Student: The target is a CdiI C-terminal domain-containing protein from Actinomycetes, possibly a single domain of it.

Target sequence: MDLIFWTVADYSRSWERALRELEASDNSTSCLISSITDPETANFIFCWPIYREGESVHVQNSIIFLDGLEEEFNPQEPWRYVEARSLVDEDGNQISEWSTTVSEVRRFRESIGGQ

Starting nanobody: QVQLQESGGGLVMTGGSLRLSCAVSGRNLYLQGAAWFRQAPGKEREFVSGMRVRGGSTYSADSVKDRFTISRDKTKNTVYLQMNSLKPEDTAVYYCAAIVRVPGSEGQFEEFSMYWGQGTQVTVSS

Where is the site?

Tutor: It spans strands bearing the target's Phe44, Phe46, Ile63 and Phe65, and an acidic loop running from Glu83 to Glu97. Numbering is sequential along each chain, with no antibody scheme. All structures and binding outcomes here are computer predictions, not measurements.

Student: The starting nanobody is our parent sequence until something beats it. Should I prioritize Arg54Met, in CDR2?

Tutor: No, predicted binding falls. Arg54 hydrogen-bonds to the target's Tyr51, Gln60 and Ala84 backbone, and rests against Ile95. Methionine cannot donate those bonds, which may be why the variant finds no reliable pose.

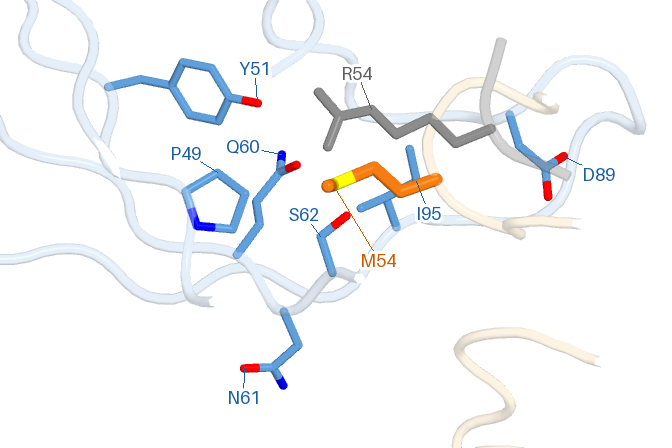
Arg54Met near target Tyr51, Gln60 and Ile95, with the old side chain gray, the new one orange and target residues blue. In every panel, a dashed line is a polar contact in that particular model; the discussion ignores those that don't recur across predictions.

Student: Would Ser57Asp, also in CDR2, bind weaker or stronger than the parent sequence?

Tutor: Stronger, by prediction, so it carries forward. Ser57 has no consistent contact, and aspartate sits near the target's like-charged Glu83, which hardly explains a gain. The benefit may be indirect: binder Arg52 gains a backbone bond and packing with target Ile63, and binder Tyr59 meets Phe65, although binder Arg101 loses its bond to Gln94.

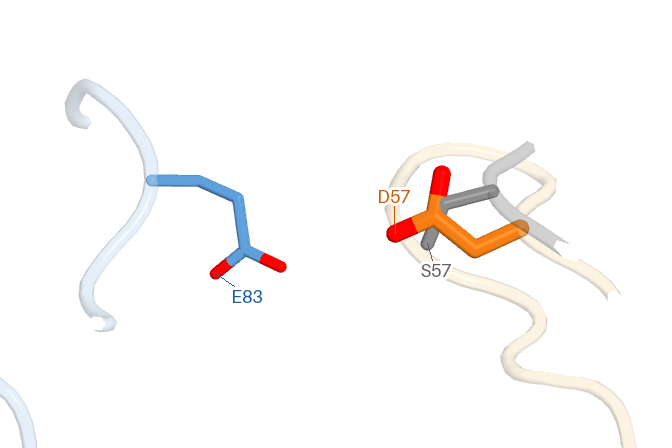
Ser57Asp with target Glu83.

Student: How do you rate Val53Ala + Arg54Tyr?

Tutor: Predicted to be very harmful, with no dependable pose. Alanine shortens the side chain resting on target Asp89, while tyrosine replaces Arg54's charged, multiply bonded tip with a rigid ring. Either edit could be responsible.

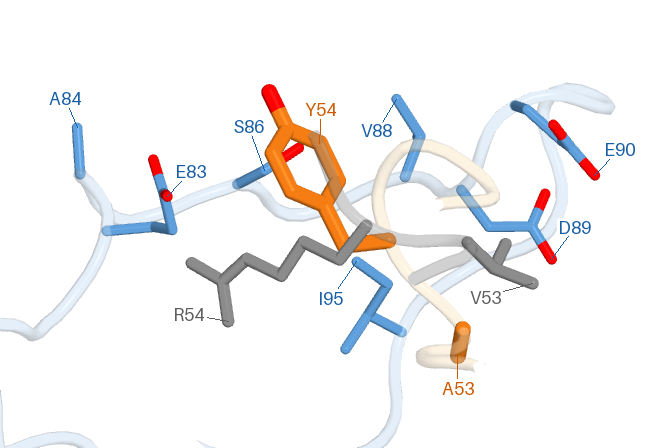
Val53Ala + Arg54Tyr near target Glu83, Ala84, Asp89 and Ile95.

Student: Does Arg52Ser + Phe109Tyr improve recognition?

Tutor: No, modelled recognition worsens sharply, and the pose is uncertain. In CDR2, Arg52 lies against target Ile63 and Phe65 and forms a salt bridge with Glu83, which serine cannot do. In CDR3, Phe109 sits among target Trp48, Val59 and Trp98, where an added hydroxyl may fit poorly. The two effects cannot be separated.

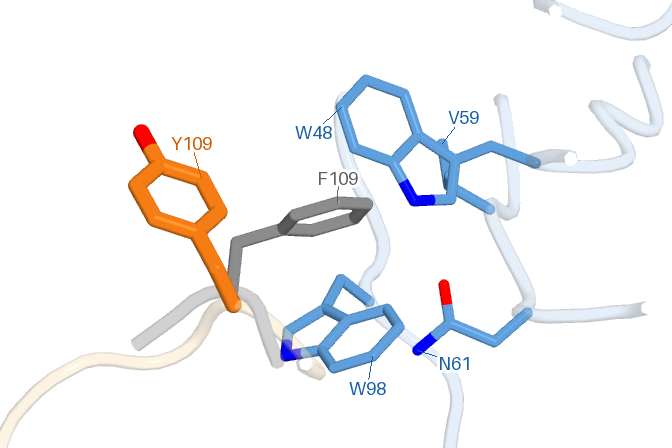
Phe109Tyr, overlaid on the parent sequence's pose, with target Trp48, Val59 and Trp98.

Student: Is Tyr30Ile + Met114Leu worth prioritizing?

Tutor: Yes, predicted binding rises, and both join the parent sequence. Their partners stay the same: target Asn93 for position 30 in CDR1, and Phe44 for position 114 in CDR3. Elsewhere, binder Val53 reaches Asp91, Arg101 regains its bond to Gln94, and Glu110 adds a backbone bond to Ser96. The branched side chains may seat the loops better, though neither earns the credit alone.

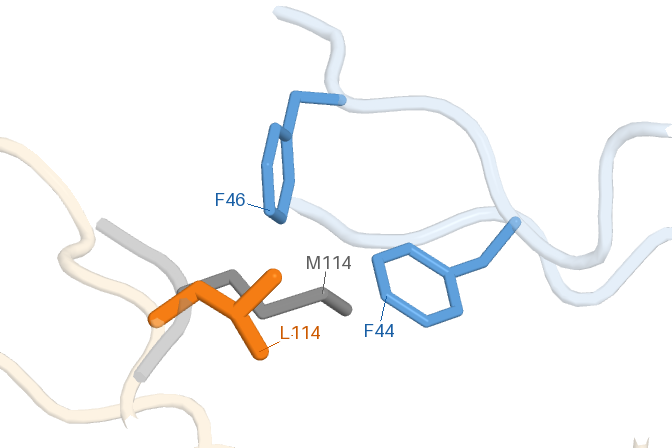
Met114Leu with target Phe44 and Phe46.

Student: Would Arg52Trp bind weaker or stronger?

Tutor: Much weaker, the prediction says. Tryptophan still touches target Ile63 and hydrogen-bonds to Glu83, but loses the salt bridge, the Ile63 backbone bond and the Phe65 contact. Binder Asp57 also comes close to Glu83, so arginine's charge may be what makes those two acids tolerable neighbors.

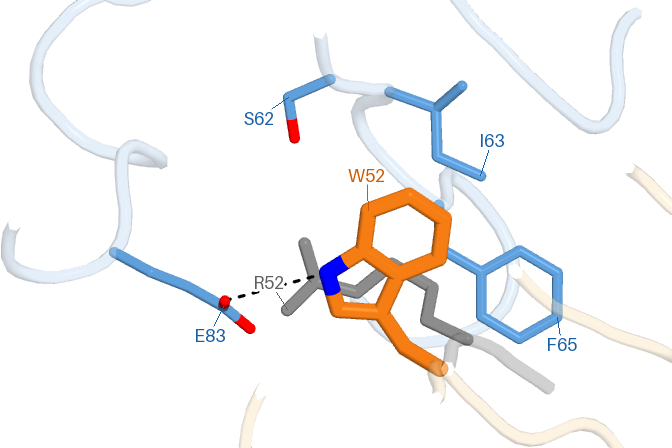
Arg52Trp with target Ile63, Phe65 and Glu83.

Student: How would you rate Arg54Lys?

Tutor: Very harmful to predicted binding. Lysine keeps the bonds to target Tyr51 and Gln60, the Ile95 contact and the salt bridge that Arg54 now makes with Glu83. It misses the Ala84 backbone, while binder Arg52 and Val53 lose packing on Ile63 and Asp91, respectively. Charge alone seems insufficient: arginine's broad guanidinium group can bond in more directions at once.

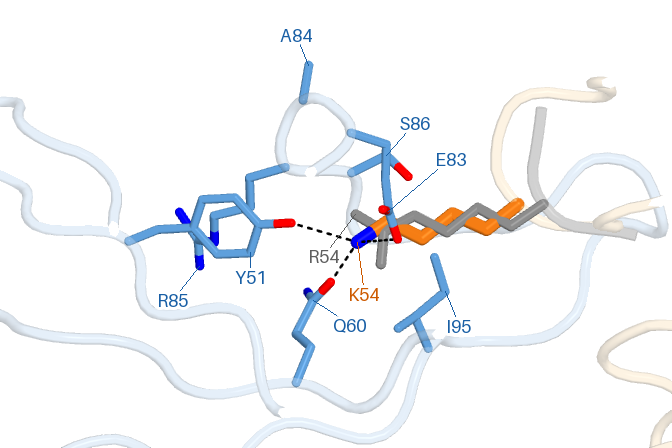
Arg54Lys with target Tyr51, Gln60, Glu83 and Ala84.

Student: Does Gly56Arg + Glu110Gln confer better recognition?

Tutor: Yes, computed recognition improves, and both carry forward. Gly56 in CDR2 only grazes target Glu90, whereas arginine lies against it and bonds to its backbone. Gln110 keeps the backbone bonds to target Asn61 and Ser96 and adds packing on Ser96. Framework Phe37 also reaches target Phe44. Both edits make the binder less negative, which plausibly suits this acidic surface, but their shares are unknown.

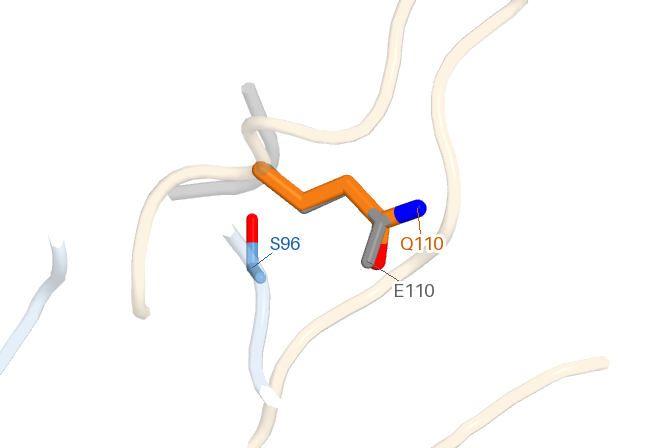
Glu110Gln with target Ser96.

Student: Should I prioritize Gln108Tyr + Phe112Leu, both in CDR3?

Tutor: No, expect binding to fall. Gln108 only brushes target Ser96 and Glu97, and tyrosine finds no lasting partner. Leu112 keeps Phe112's contacts with target Phe46, Asn61 and Ser62 but misses Ile63, and binder Arg52 loses a bond to Ser62. Leucine may underfill that space, though the tyrosine could also contribute.

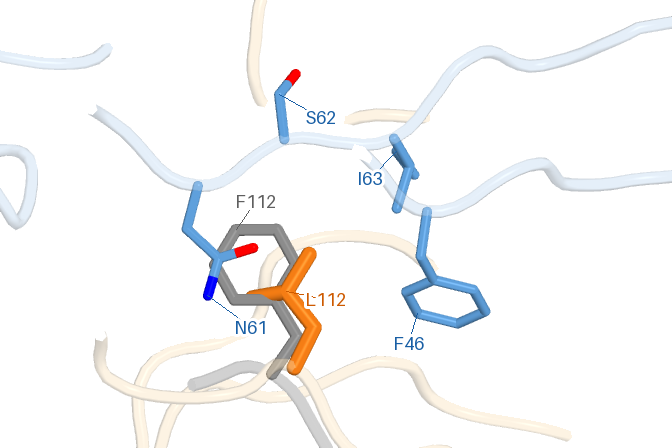
Phe112Leu with target Phe46, Asn61, Ser62 and Ile63.

Student: Is Gln110Arg + Ser113Lys weaker or stronger?

Tutor: Weaker, by prediction. Arg110 keeps the backbone bond to target Asn61 but loses both bond and packing at Ser96. Position 113 has no stable partner before or after, and binder Phe47, Arg52 and Phe109 each lose a contact. Extra positive charge apparently does not help just anywhere, even against an acidic target.

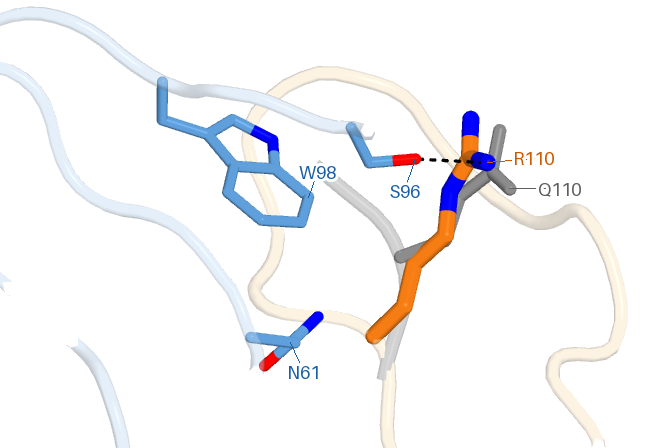
Gln110Arg with target Asn61, Ser96 and Trp98.

Student: What is your rating of Arg54Thr + Leu114Val?

Tutor: Very harmful, as modelled. Threonine gives up Arg54's contacts with target Gln60, Glu83, Ala84 and Ile95, and merely skims Glu90. Binder Val53, Arg56 and Lys74 also lose contacts with that acidic loop, while Val114 shifts from target Phe44 to Phe46. The earlier single edits make losing Arg54 a likely cause, without clearing valine.

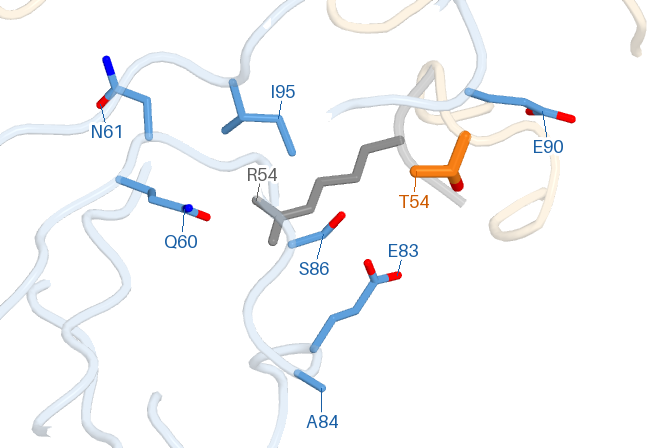
Arg54Thr with target Gln60, Glu83, Ala84, Glu90 and Ile95.

Student: Does Val53Ala + Tyr59Leu improve recognition?

Tutor: No, predicted recognition is far worse, and no convincing pose emerges. In the parent sequence, Val53 rests on target Asp89 and Asp91, and Tyr59 covers Phe65 and Gly68. Shrinking both may remove support from two parts of CDR2 at once.

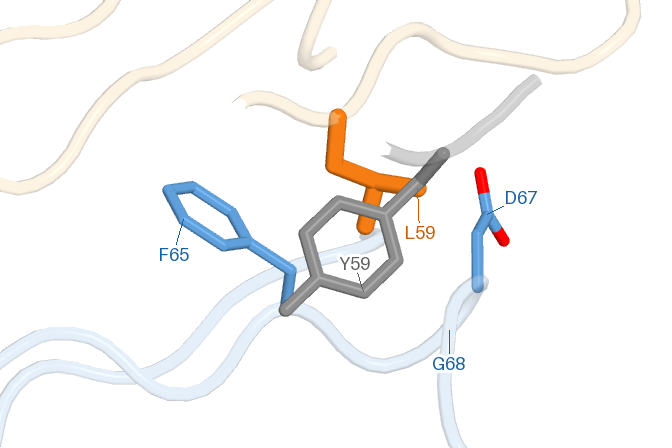
Tyr59Leu with target Phe65, Asp67 and Gly68.

Student: Should Arg56Leu + Phe109Asn be a priority?

Tutor: No, computed binding drops. Leu56 still touches target Glu90 but loses the bond to its backbone. Phe109 nestles among target Trp48, Val59, Gln60, Asn61, Glu97 and Trp98, whereas small, polar asparagine holds none of them steadily. Binder Gln110 also loses its bond to Ser96. Vacating that partly aromatic pocket looks costly, though both edits remove something.

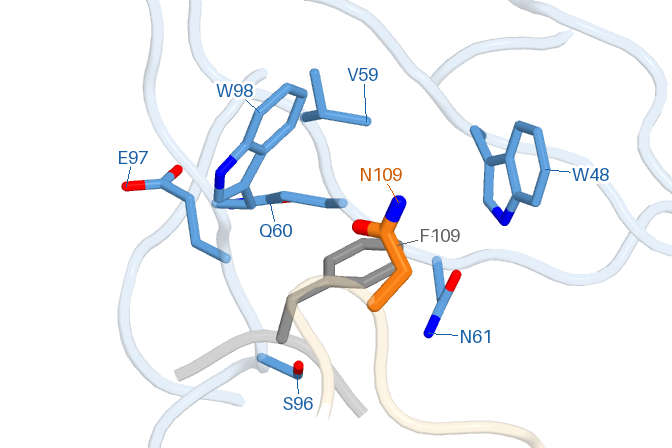
Phe109Asn with target Trp48, Val59, Asn61 and Trp98.

Student: Would Gln110Ala + Phe112His bind weaker or stronger?

Tutor: The prediction is weaker. Alanine keeps both backbone bonds but loses the packing on target Ser96. Histidine touches the same four residues as Phe112, so contacts explain little here. Its more polar ring may suit target Phe46 and Ile63 less well.

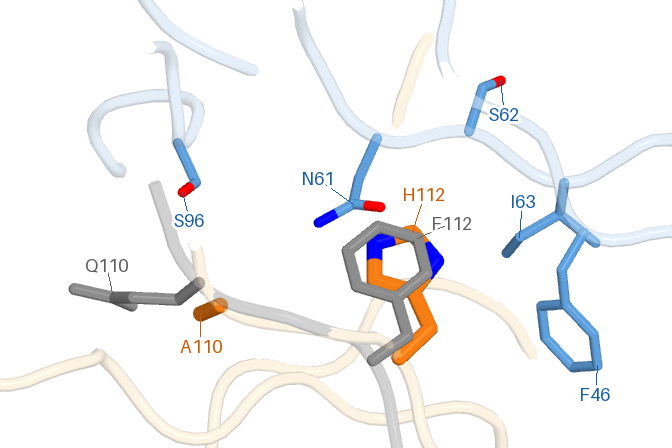
Gln110Ala + Phe112His with target Phe46, Asn61, Ile63 and Ser96.

Student: How do you rate Arg54Leu + Tyr59Leu?

Tutor: Predicted to be severely harmful. Leu54 makes only glancing contact with the target's acidic loop, with none of arginine's hydrogen bonds or its salt bridge. Leu59 keeps target Phe65 but trades Gly68 for Asp67. Losing the polar network at 54 could be explanation enough, so the cost at 59 remains unclear.

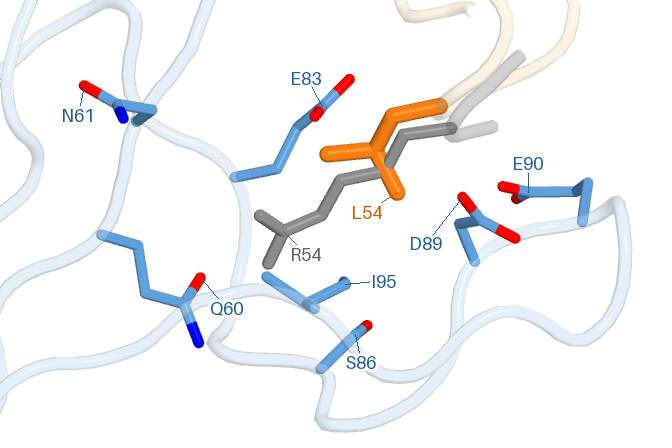
Arg54Leu with target Gln60, Glu83, Asp89, Glu90 and Ile95.

Student: Does Val53Gln + Phe109Tyr confer improved recognition?

Tutor: No, modelled recognition worsens greatly. Gln53 swaps valine's packing for a hydrogen bond to target Asp91, and binder Arg56 gains a salt bridge there. But Tyr109 retains only Trp98 of phenylalanine's six target neighbors. The hydroxyl may keep the ring from seating, although this edit never appears alone.

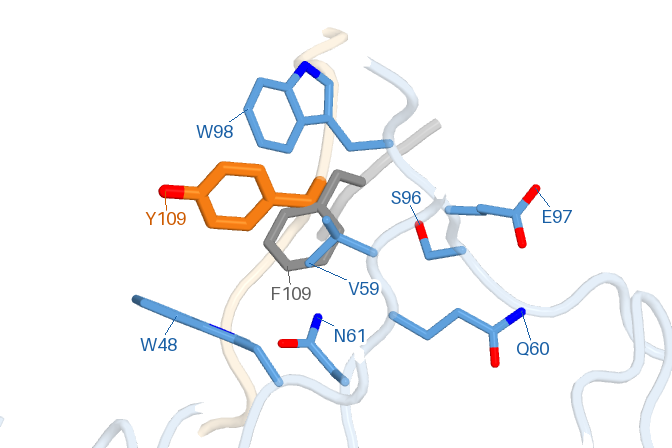
Phe109Tyr with target Trp48, Val59, Asn61 and Trp98.

Student: Which design is best overall?

Tutor: The one carrying Tyr30Ile + Gly56Arg + Ser57Asp + Glu110Gln + Met114Leu. It is predicted to bind far better than the starting nanobody, with moderate confidence in its interface.

Final sequence: QVQLQESGGGLVMTGGSLRLSCAVSGRNLILQGAAWFRQAPGKEREFVSGMRVRGRDTYSADSVKDRFTISRDKTKNTVYLQMNSLKPEDTAVYYCAAIVRVPGSEGQFQEFSLYWGQGTQVTVSS

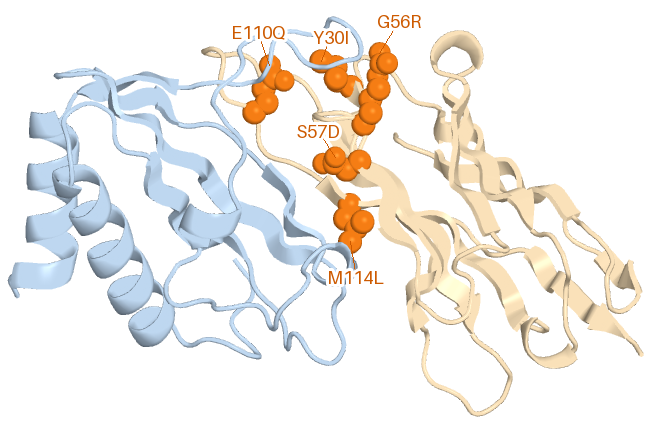
The whole final complex, with the target pale blue, the binder pale orange and side chains that differ from the start as orange spheres.

Student: What does this target want from a binder?

Tutor: The predictions favor arginine at binder positions 52 and 54, where single edits give the clearest evidence. Both pair with target Glu83 while bonding to backbone, at Ile63 and Ala84 respectively. Arg56 and the framework's Arg72 and Lys74 extend that hold to target Glu90 and Asp91. Asp57 is also favored, apparently indirectly.

On the strands, they favor nonpolar packing: binder Phe109 by Trp48 and Trp98, Phe112 by Phe46 and Ile63, and Leu114 on Phe44. They also lean toward keeping the binder's Ile30, Val53, Tyr59 and a neutral Gln110 against target Ser96. These preferences come from paired edits and are less certain.

They argue against replacing Arg52 or Arg54, even with lysine at 54, against smaller or more polar side chains at 109 and 112, and against adding positive charge where it finds no partner.